The target is an RNA polymerase sigma-70 region 4 domain-containing protein from Bacillota, possibly a single domain of it: MVDALASPADTLAEVEDTLFLEEALSVLTPQQQRVIIATVLNGATEYEVAKKLGISQPAVHRIKVRALNRLRKHLVPDGPDQPVGT

The starting binder is an antibody Fv: VH: QVQLQESGPGLVKPSETLSVTCTVSGGSISSLAFLIGWIRQPPGKGLEWIGSISPEGLTNYNPSLKSRVTISVDTSKNQFSLKLSSVTAADTAVYYCARLVVKISVRRGVSVEKWFDHWGQGTLVTVSS VL: DIQMTQSPSTLSASVGDSVTITCRASQSVNSYLAWYQQKPGKAPKLLIYKASTLQSGVPSRFSGSGSGTEFTLTISSLQPDDFATYYCQQGYSRSLTFGQGTKLEIK

Numbering is sequential along each chain. Binder residues are marked heavy or light, and all others belong to the target.

At the site, the heavy CDR3 loop runs alongside a short target strand, Thr18 to Phe20. Heavy Val102 and heavy Ile104 form backbone hydrogen bonds with Leu21 and Leu19, respectively. The loop also reaches helices bearing Val40, Leu41, Leu68, Leu71 and Arg72, while light Arg94 meets Asn42.

All structures and binding effects here are computed rather than measured. Each trial edits the best design so far, called the reference.

## Trial 1: heavy 102 and 106

The binder bearing heavy Val102 to Asp and heavy Val106 to Tyr is predicted to engage the target far less tightly than the reference does. No reliable pose emerges. The first valine lies against Leu21 and Leu41, the second against Leu71 and Arg72. A charge among leucines or an oversized ring could explain the loss, and both edits are dropped.

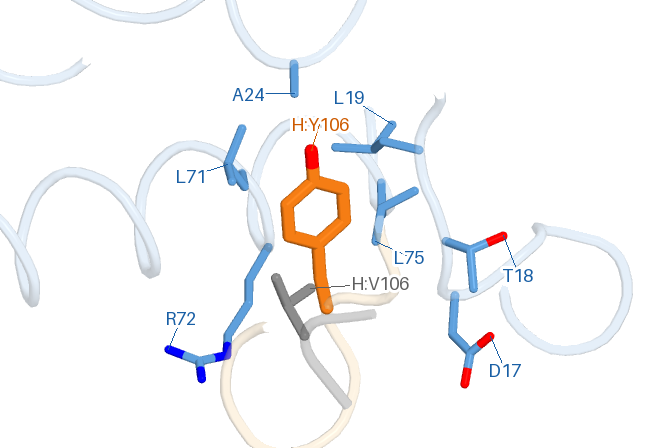
Heavy Val106 to Tyr, laid onto the earlier pose, with the old side chain gray, the new one orange and target residues, including Leu71, Arg72 and Leu75, blue. Here and below, any dashes link polar atoms that lie close in one sampled model; the text goes by what most predictions agree on, which may be fewer bonds.

## Trial 2: heavy 106

Heavy Val106 changes to Leu, and the predicted outcome for binding is an improvement. Leucine keeps Leu71 and Arg72 as neighbors and reaches Leu75, while its backbone hydrogen bond moves from Arg72 to the backbone of Asp17. The longer side chain probably fills this nonpolar patch better, although heavy Lys103 loses Leu19 and heavy Ile104 loses Leu41. This becomes the reference.

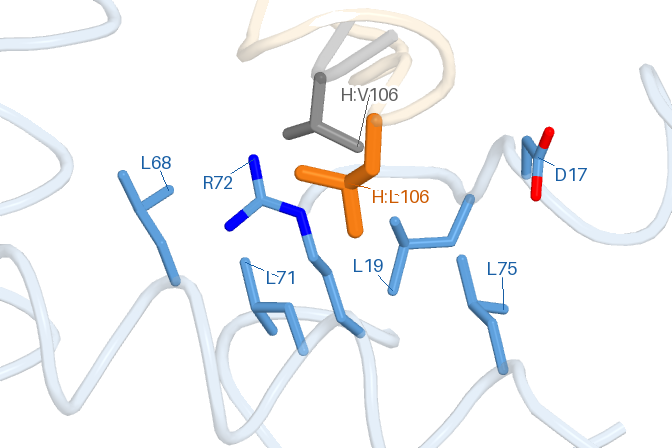
Heavy Val106 to Leu, with Asp17, Leu71, Arg72 and Leu75.

## Trial 3: heavy 58

When heavy Leu58 to Tyr is introduced, predicted binding is essentially unchanged. The ring keeps Ala38 and trades Ile37 for Asn42. Meanwhile heavy Leu32 picks up Ile37 and heavy Asn60 gives up Asn42, so contacts seem merely redistributed. Leucine stays.

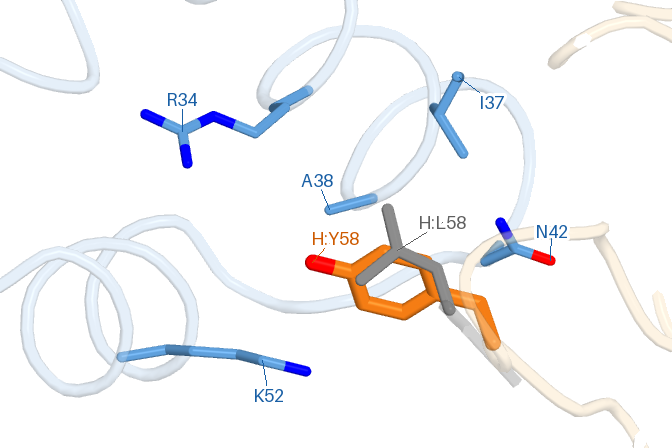
Heavy Leu58 to Tyr, with Ile37, Ala38 and Asn42.

## Trial 4: heavy 105

The binder bearing heavy Ser105 to Pro is expected to engage the target far less tightly than the reference. Serine only grazes Asp17 and Thr18, yet the variant cannot be placed with confidence. Proline restricts the backbone and probably distorts the pairing that its neighbors make with the target. Serine stays.

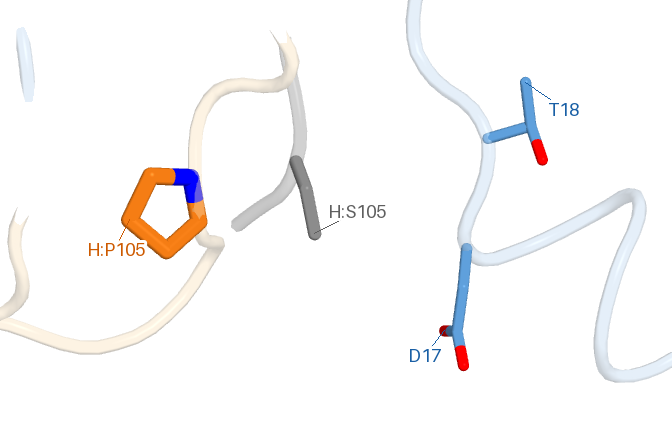
Heavy Ser105 to Pro, with Asp17 and Thr18.

## Trial 5: heavy 103 and light 94

The edits are heavy Lys103 to Arg and light Arg94 to Ala, and the computed outcome is improved binding. Heavy Arg103 still rests on Thr18 and Phe20 and adds a hydrogen bond to Thr18. Light Ala94 settles against Asn42, which the longer side chain only brushes in the reference. Heavy Leu35 gains Leu21 and heavy Val112 gains Leu41, while heavy Leu58 loses Ala38. This trial cannot divide the credit, and both edits enter the reference.

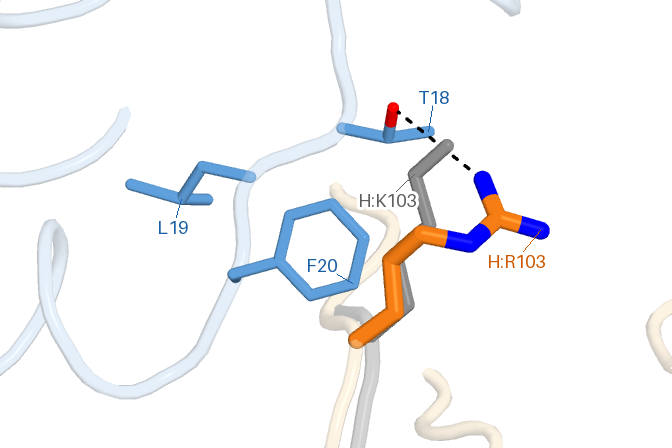
Heavy Lys103 to Arg, with Thr18, Leu19 and Phe20.

## Trial 6: heavy 60 and 105

When heavy Asn60 to Arg and heavy Ser105 to Asp are introduced, predicted binding is greatly weakened. The arginine adds a hydrogen bond to the Asn42 backbone and the aspartate sits closer against Thr18. However, heavy Arg107 loses its salt bridge to Asp10, and heavy Leu35 loses Leu21. A negative charge near Asp17 may be unfavorable, but either edit could be responsible. Neither is kept.

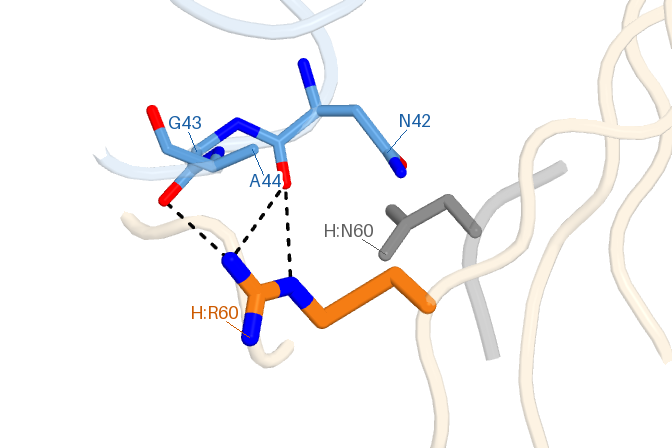
Heavy Asn60 to Arg, with Asn42, Gly43 and Ala44.

## Trial 7: heavy 32 and 106

The binder bearing heavy Leu32 to Ile and heavy Leu106 to Asn is modelled as engaging far less tightly than the reference. The pose shifts. Isoleucine keeps Leu25 and adds Gln33. Asparagine retains the backbone bond to Asp17 but exchanges Leu71 and Arg72 for Leu75. A polar amide plausibly suits this patch poorly, though its effect is not isolated. The reference stands.

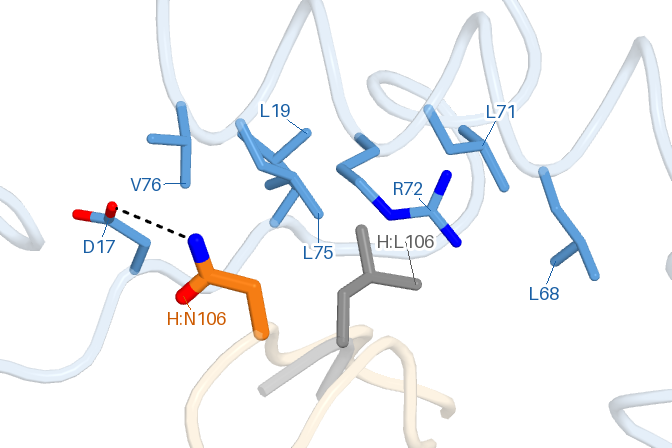
Heavy Leu106 to Asn, with Asp17, Leu71, Arg72 and Leu75.

## Trial 8: heavy 102 and 106

Heavy Val102 changes to Trp and heavy Leu106 to Ser, and the predicted outcome is a steep decline in binding. There is no dependable pose to inspect. Tryptophan may crowd Leu21 and Leu41, and serine may be too small and polar to cover Leu71 and Arg72. Both are discarded.

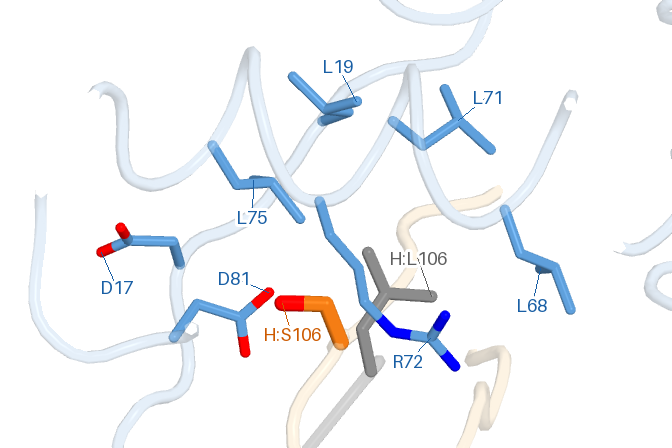
Heavy Leu106 to Ser, with Leu71, Arg72 and Leu75.

## Trial 9: heavy 101 and 110

When heavy Val101 to Met and heavy Val110 to Ile are introduced, computed binding is weakened. The larger side chains keep the same partners: Phe20 for methionine, Val40 and Leu68 for isoleucine. Heavy Arg107 loses its Asp10 salt bridge and heavy Gly109 its hydrogen bond to Arg72, suggesting that added bulk disturbs the loop. The valines stay.

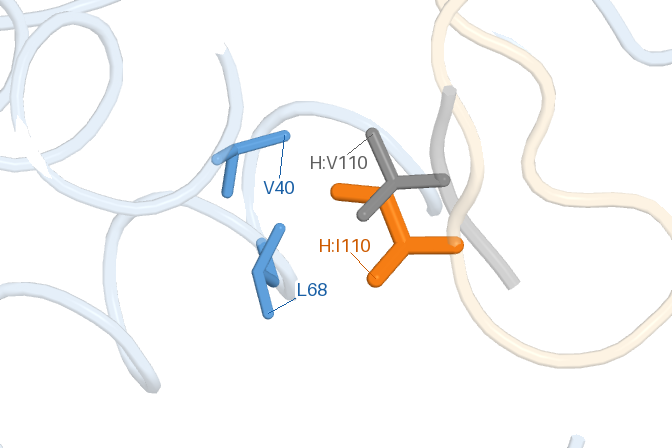
Heavy Val110 to Ile, with Val40 and Leu68.

## Trial 10: heavy 102 and 106

The binder bearing heavy Val102 to Ala and heavy Leu106 to Val is predicted to engage about as tightly as the reference. Alanine keeps its backbone bond to Leu21 but loses Leu41, which heavy Ile104 takes up. Heavy Val106 again bonds to Arg72 instead of Asp17. The contacts do not clearly explain why undoing trial 2 costs so little here. The reference stands.

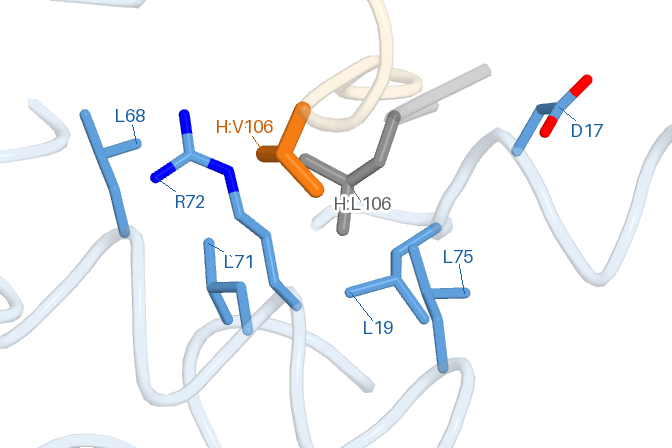
Heavy Leu106 to Val, with Asp17, Leu71 and Arg72.

## Trial 11: heavy 33

Heavy Ala33 changes to Met, with essentially no change in predicted binding. Alanine touches Leu21 and Glu22, whereas methionine extends to Leu25. Heavy Ile104 replaces heavy Leu35 against Leu21, so the nonpolar exchanges appear to balance. Alanine stays.

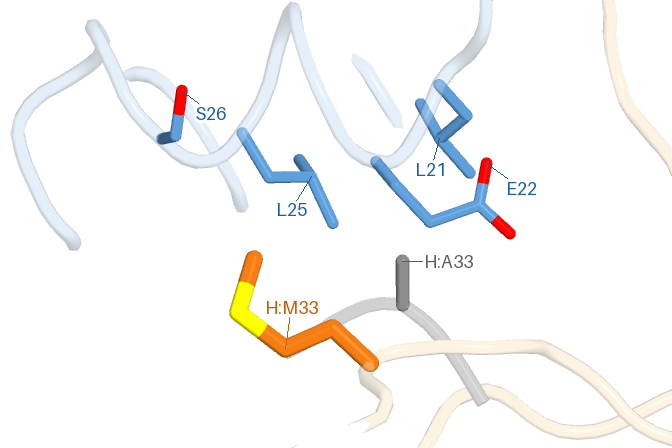
Heavy Ala33 to Met, with Leu21, Glu22 and Leu25.

## Trial 12: heavy 52 and 104

When heavy Ser52 to Ile and heavy Ile104 to Ser are introduced, binding is expected to be greatly weakened. The variant's pose is uncertain. In the reference, heavy Ser52 only skims Asn42, while heavy Ile104 holds Leu19 through backbone and side chain. Losing that nonpolar side chain is a plausible cause, but bulk at heavy 52 could also matter. Neither edit is kept.

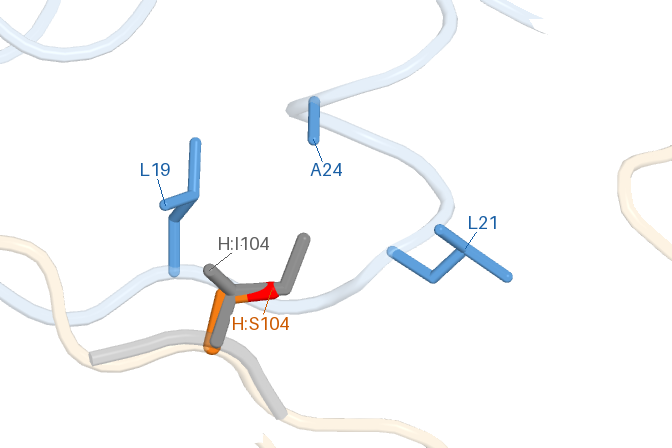
Heavy Ile104 to Ser, laid onto the earlier pose, with Leu19, Leu21 and Ala24.

## Trial 13: heavy 103 and 109

The binder bearing heavy Arg103 to Lys and heavy Gly109 to Asn is computed to engage about as tightly as the reference. Lysine stays against Thr18 and Phe20 without the hydrogen bond. Asparagine loses glycine's backbone bond to Arg72 and finds no lasting partner. Heavy Arg107 moves its salt bridge from Asp10 to Asp17 and heavy Leu106 gains Leu19, perhaps compensating. The reference stands.

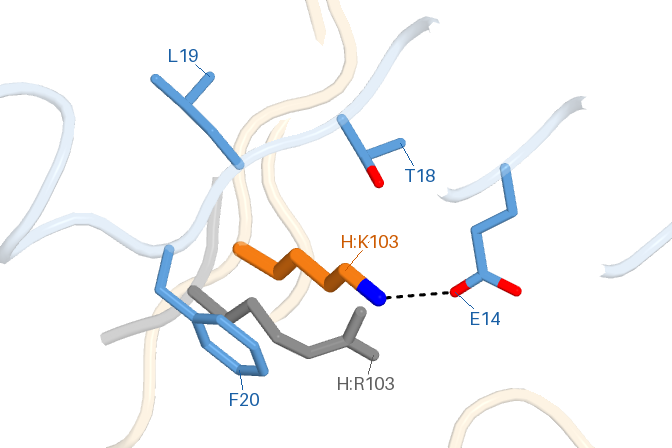
Heavy Arg103 to Lys, with Glu14, Thr18 and Phe20.

## Trial 14: heavy 102

Heavy Val102 changes to Phe, and the predicted outcome for binding is a decline. The backbone bond and the contacts with Leu21 and Leu41 persist, but heavy Leu35 loses Leu21, and heavy Leu58 leaves Arg34 and Ile37 for Ala38. Despite new contacts elsewhere, the ring seems to fit at its neighbors' expense. Valine stays.

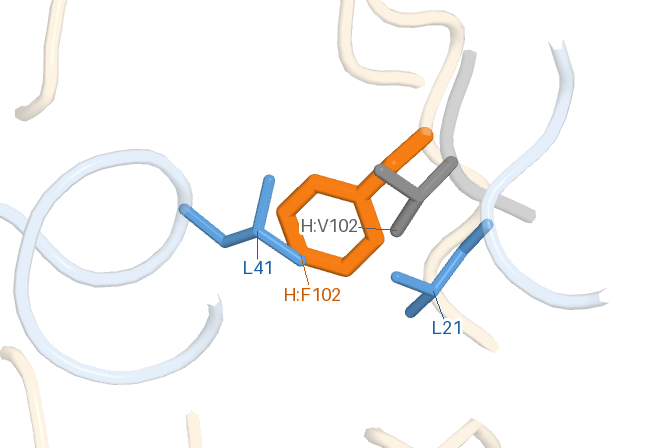
Heavy Val102 to Phe, with Leu21 and Leu41.

## Trial 15: heavy 32 and 105

When heavy Leu32 to Pro and heavy Ser105 to Asn are introduced, predicted binding is improved. Proline keeps the Leu25 contact and may stiffen heavy CDR1. Asparagine rests against Thr18, which serine hardly reaches, and brings no charge near Asp17. Either or both could help, and both enter the reference.

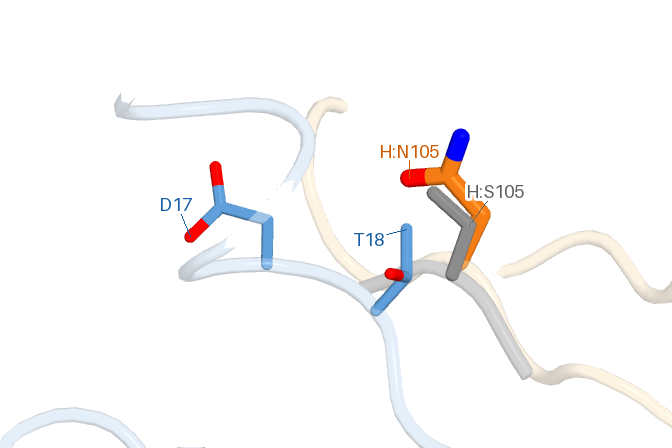
Heavy Ser105 to Asn, with Asp17 and Thr18.

## Trial 16: heavy 103

The binder bearing heavy Arg103 to Lys is predicted to engage about as tightly as the reference. The hydrogen bond to Thr18 disappears, while contact with Thr18 and Phe20 remains. That bond therefore seems dispensable, which hints, without proving it, that light Ala94 contributes to the gain in trial 5. Arginine stays.

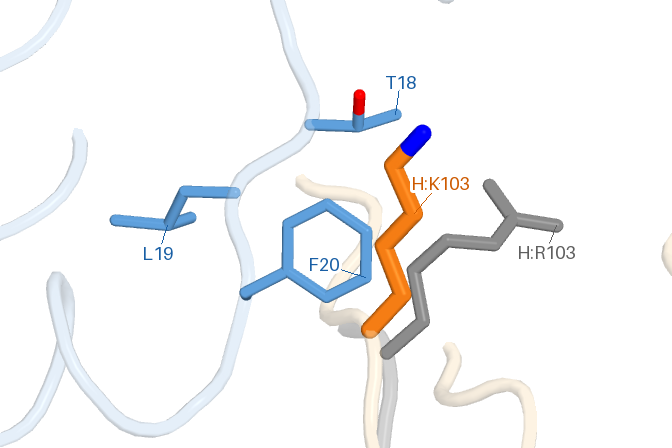
Heavy Arg103 to Lys, with Thr18, Leu19 and Phe20.

## The resulting design

The best design overall comes from trial 15: VH: QVQLQESGPGLVKPSETLSVTCTVSGGSISSPAFLIGWIRQPPGKGLEWIGSISPEGLTNYNPSLKSRVTISVDTSKNQFSLKLSSVTAADTAVYYCARLVVRINLRRGVSVEKWFDHWGQGTLVTVSS VL: DIQMTQSPSTLSASVGDSVTITCRASQSVNSYLAWYQQKPGKAPKLLIYKASTLQSGVPSRFSGSGSGTEFTLTISSLQPDDFATYYCQQGYSASLTFGQGTKLEIK

It carries heavy Leu32 to Pro, heavy Lys103 to Arg, heavy Ser105 to Asn, heavy Val106 to Leu and light Arg94 to Ala. It is predicted to bind far better than the starting binder, with a confidently modelled interface.

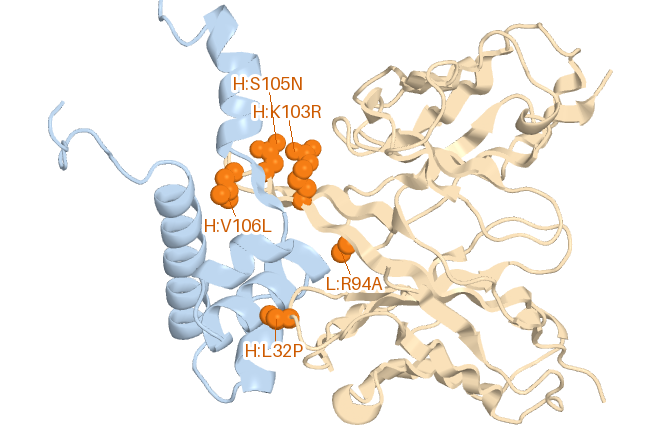
The whole final complex, with the target pale blue, the binder pale orange and the side chains that differ from the start as orange spheres.

The predictions favor a heavy CDR3 whose backbone at positions 102, 104 and 106 pairs with target Leu21, Leu19 and Asp17. Nonpolar side chains suit these positions: a small one at heavy 102, probably isoleucine at heavy 104, and leucine at heavy 106 against Leu71 and Arg72. Between them, heavy 103 accepts lysine or arginine over Thr18 and Phe20, and heavy 105 suits a neutral polar residue. Heavy 33 and heavy 58 tolerate the larger residues tried, without predicted gain.

The predictions disfavor proline at heavy 105 and aromatic bulk at heavy 102. Less certainly, because these edits come in pairs, they also disfavor aspartate at either position, polar replacements at heavy 104 or 106, and enlarging the valines at heavy 101 and 110 together.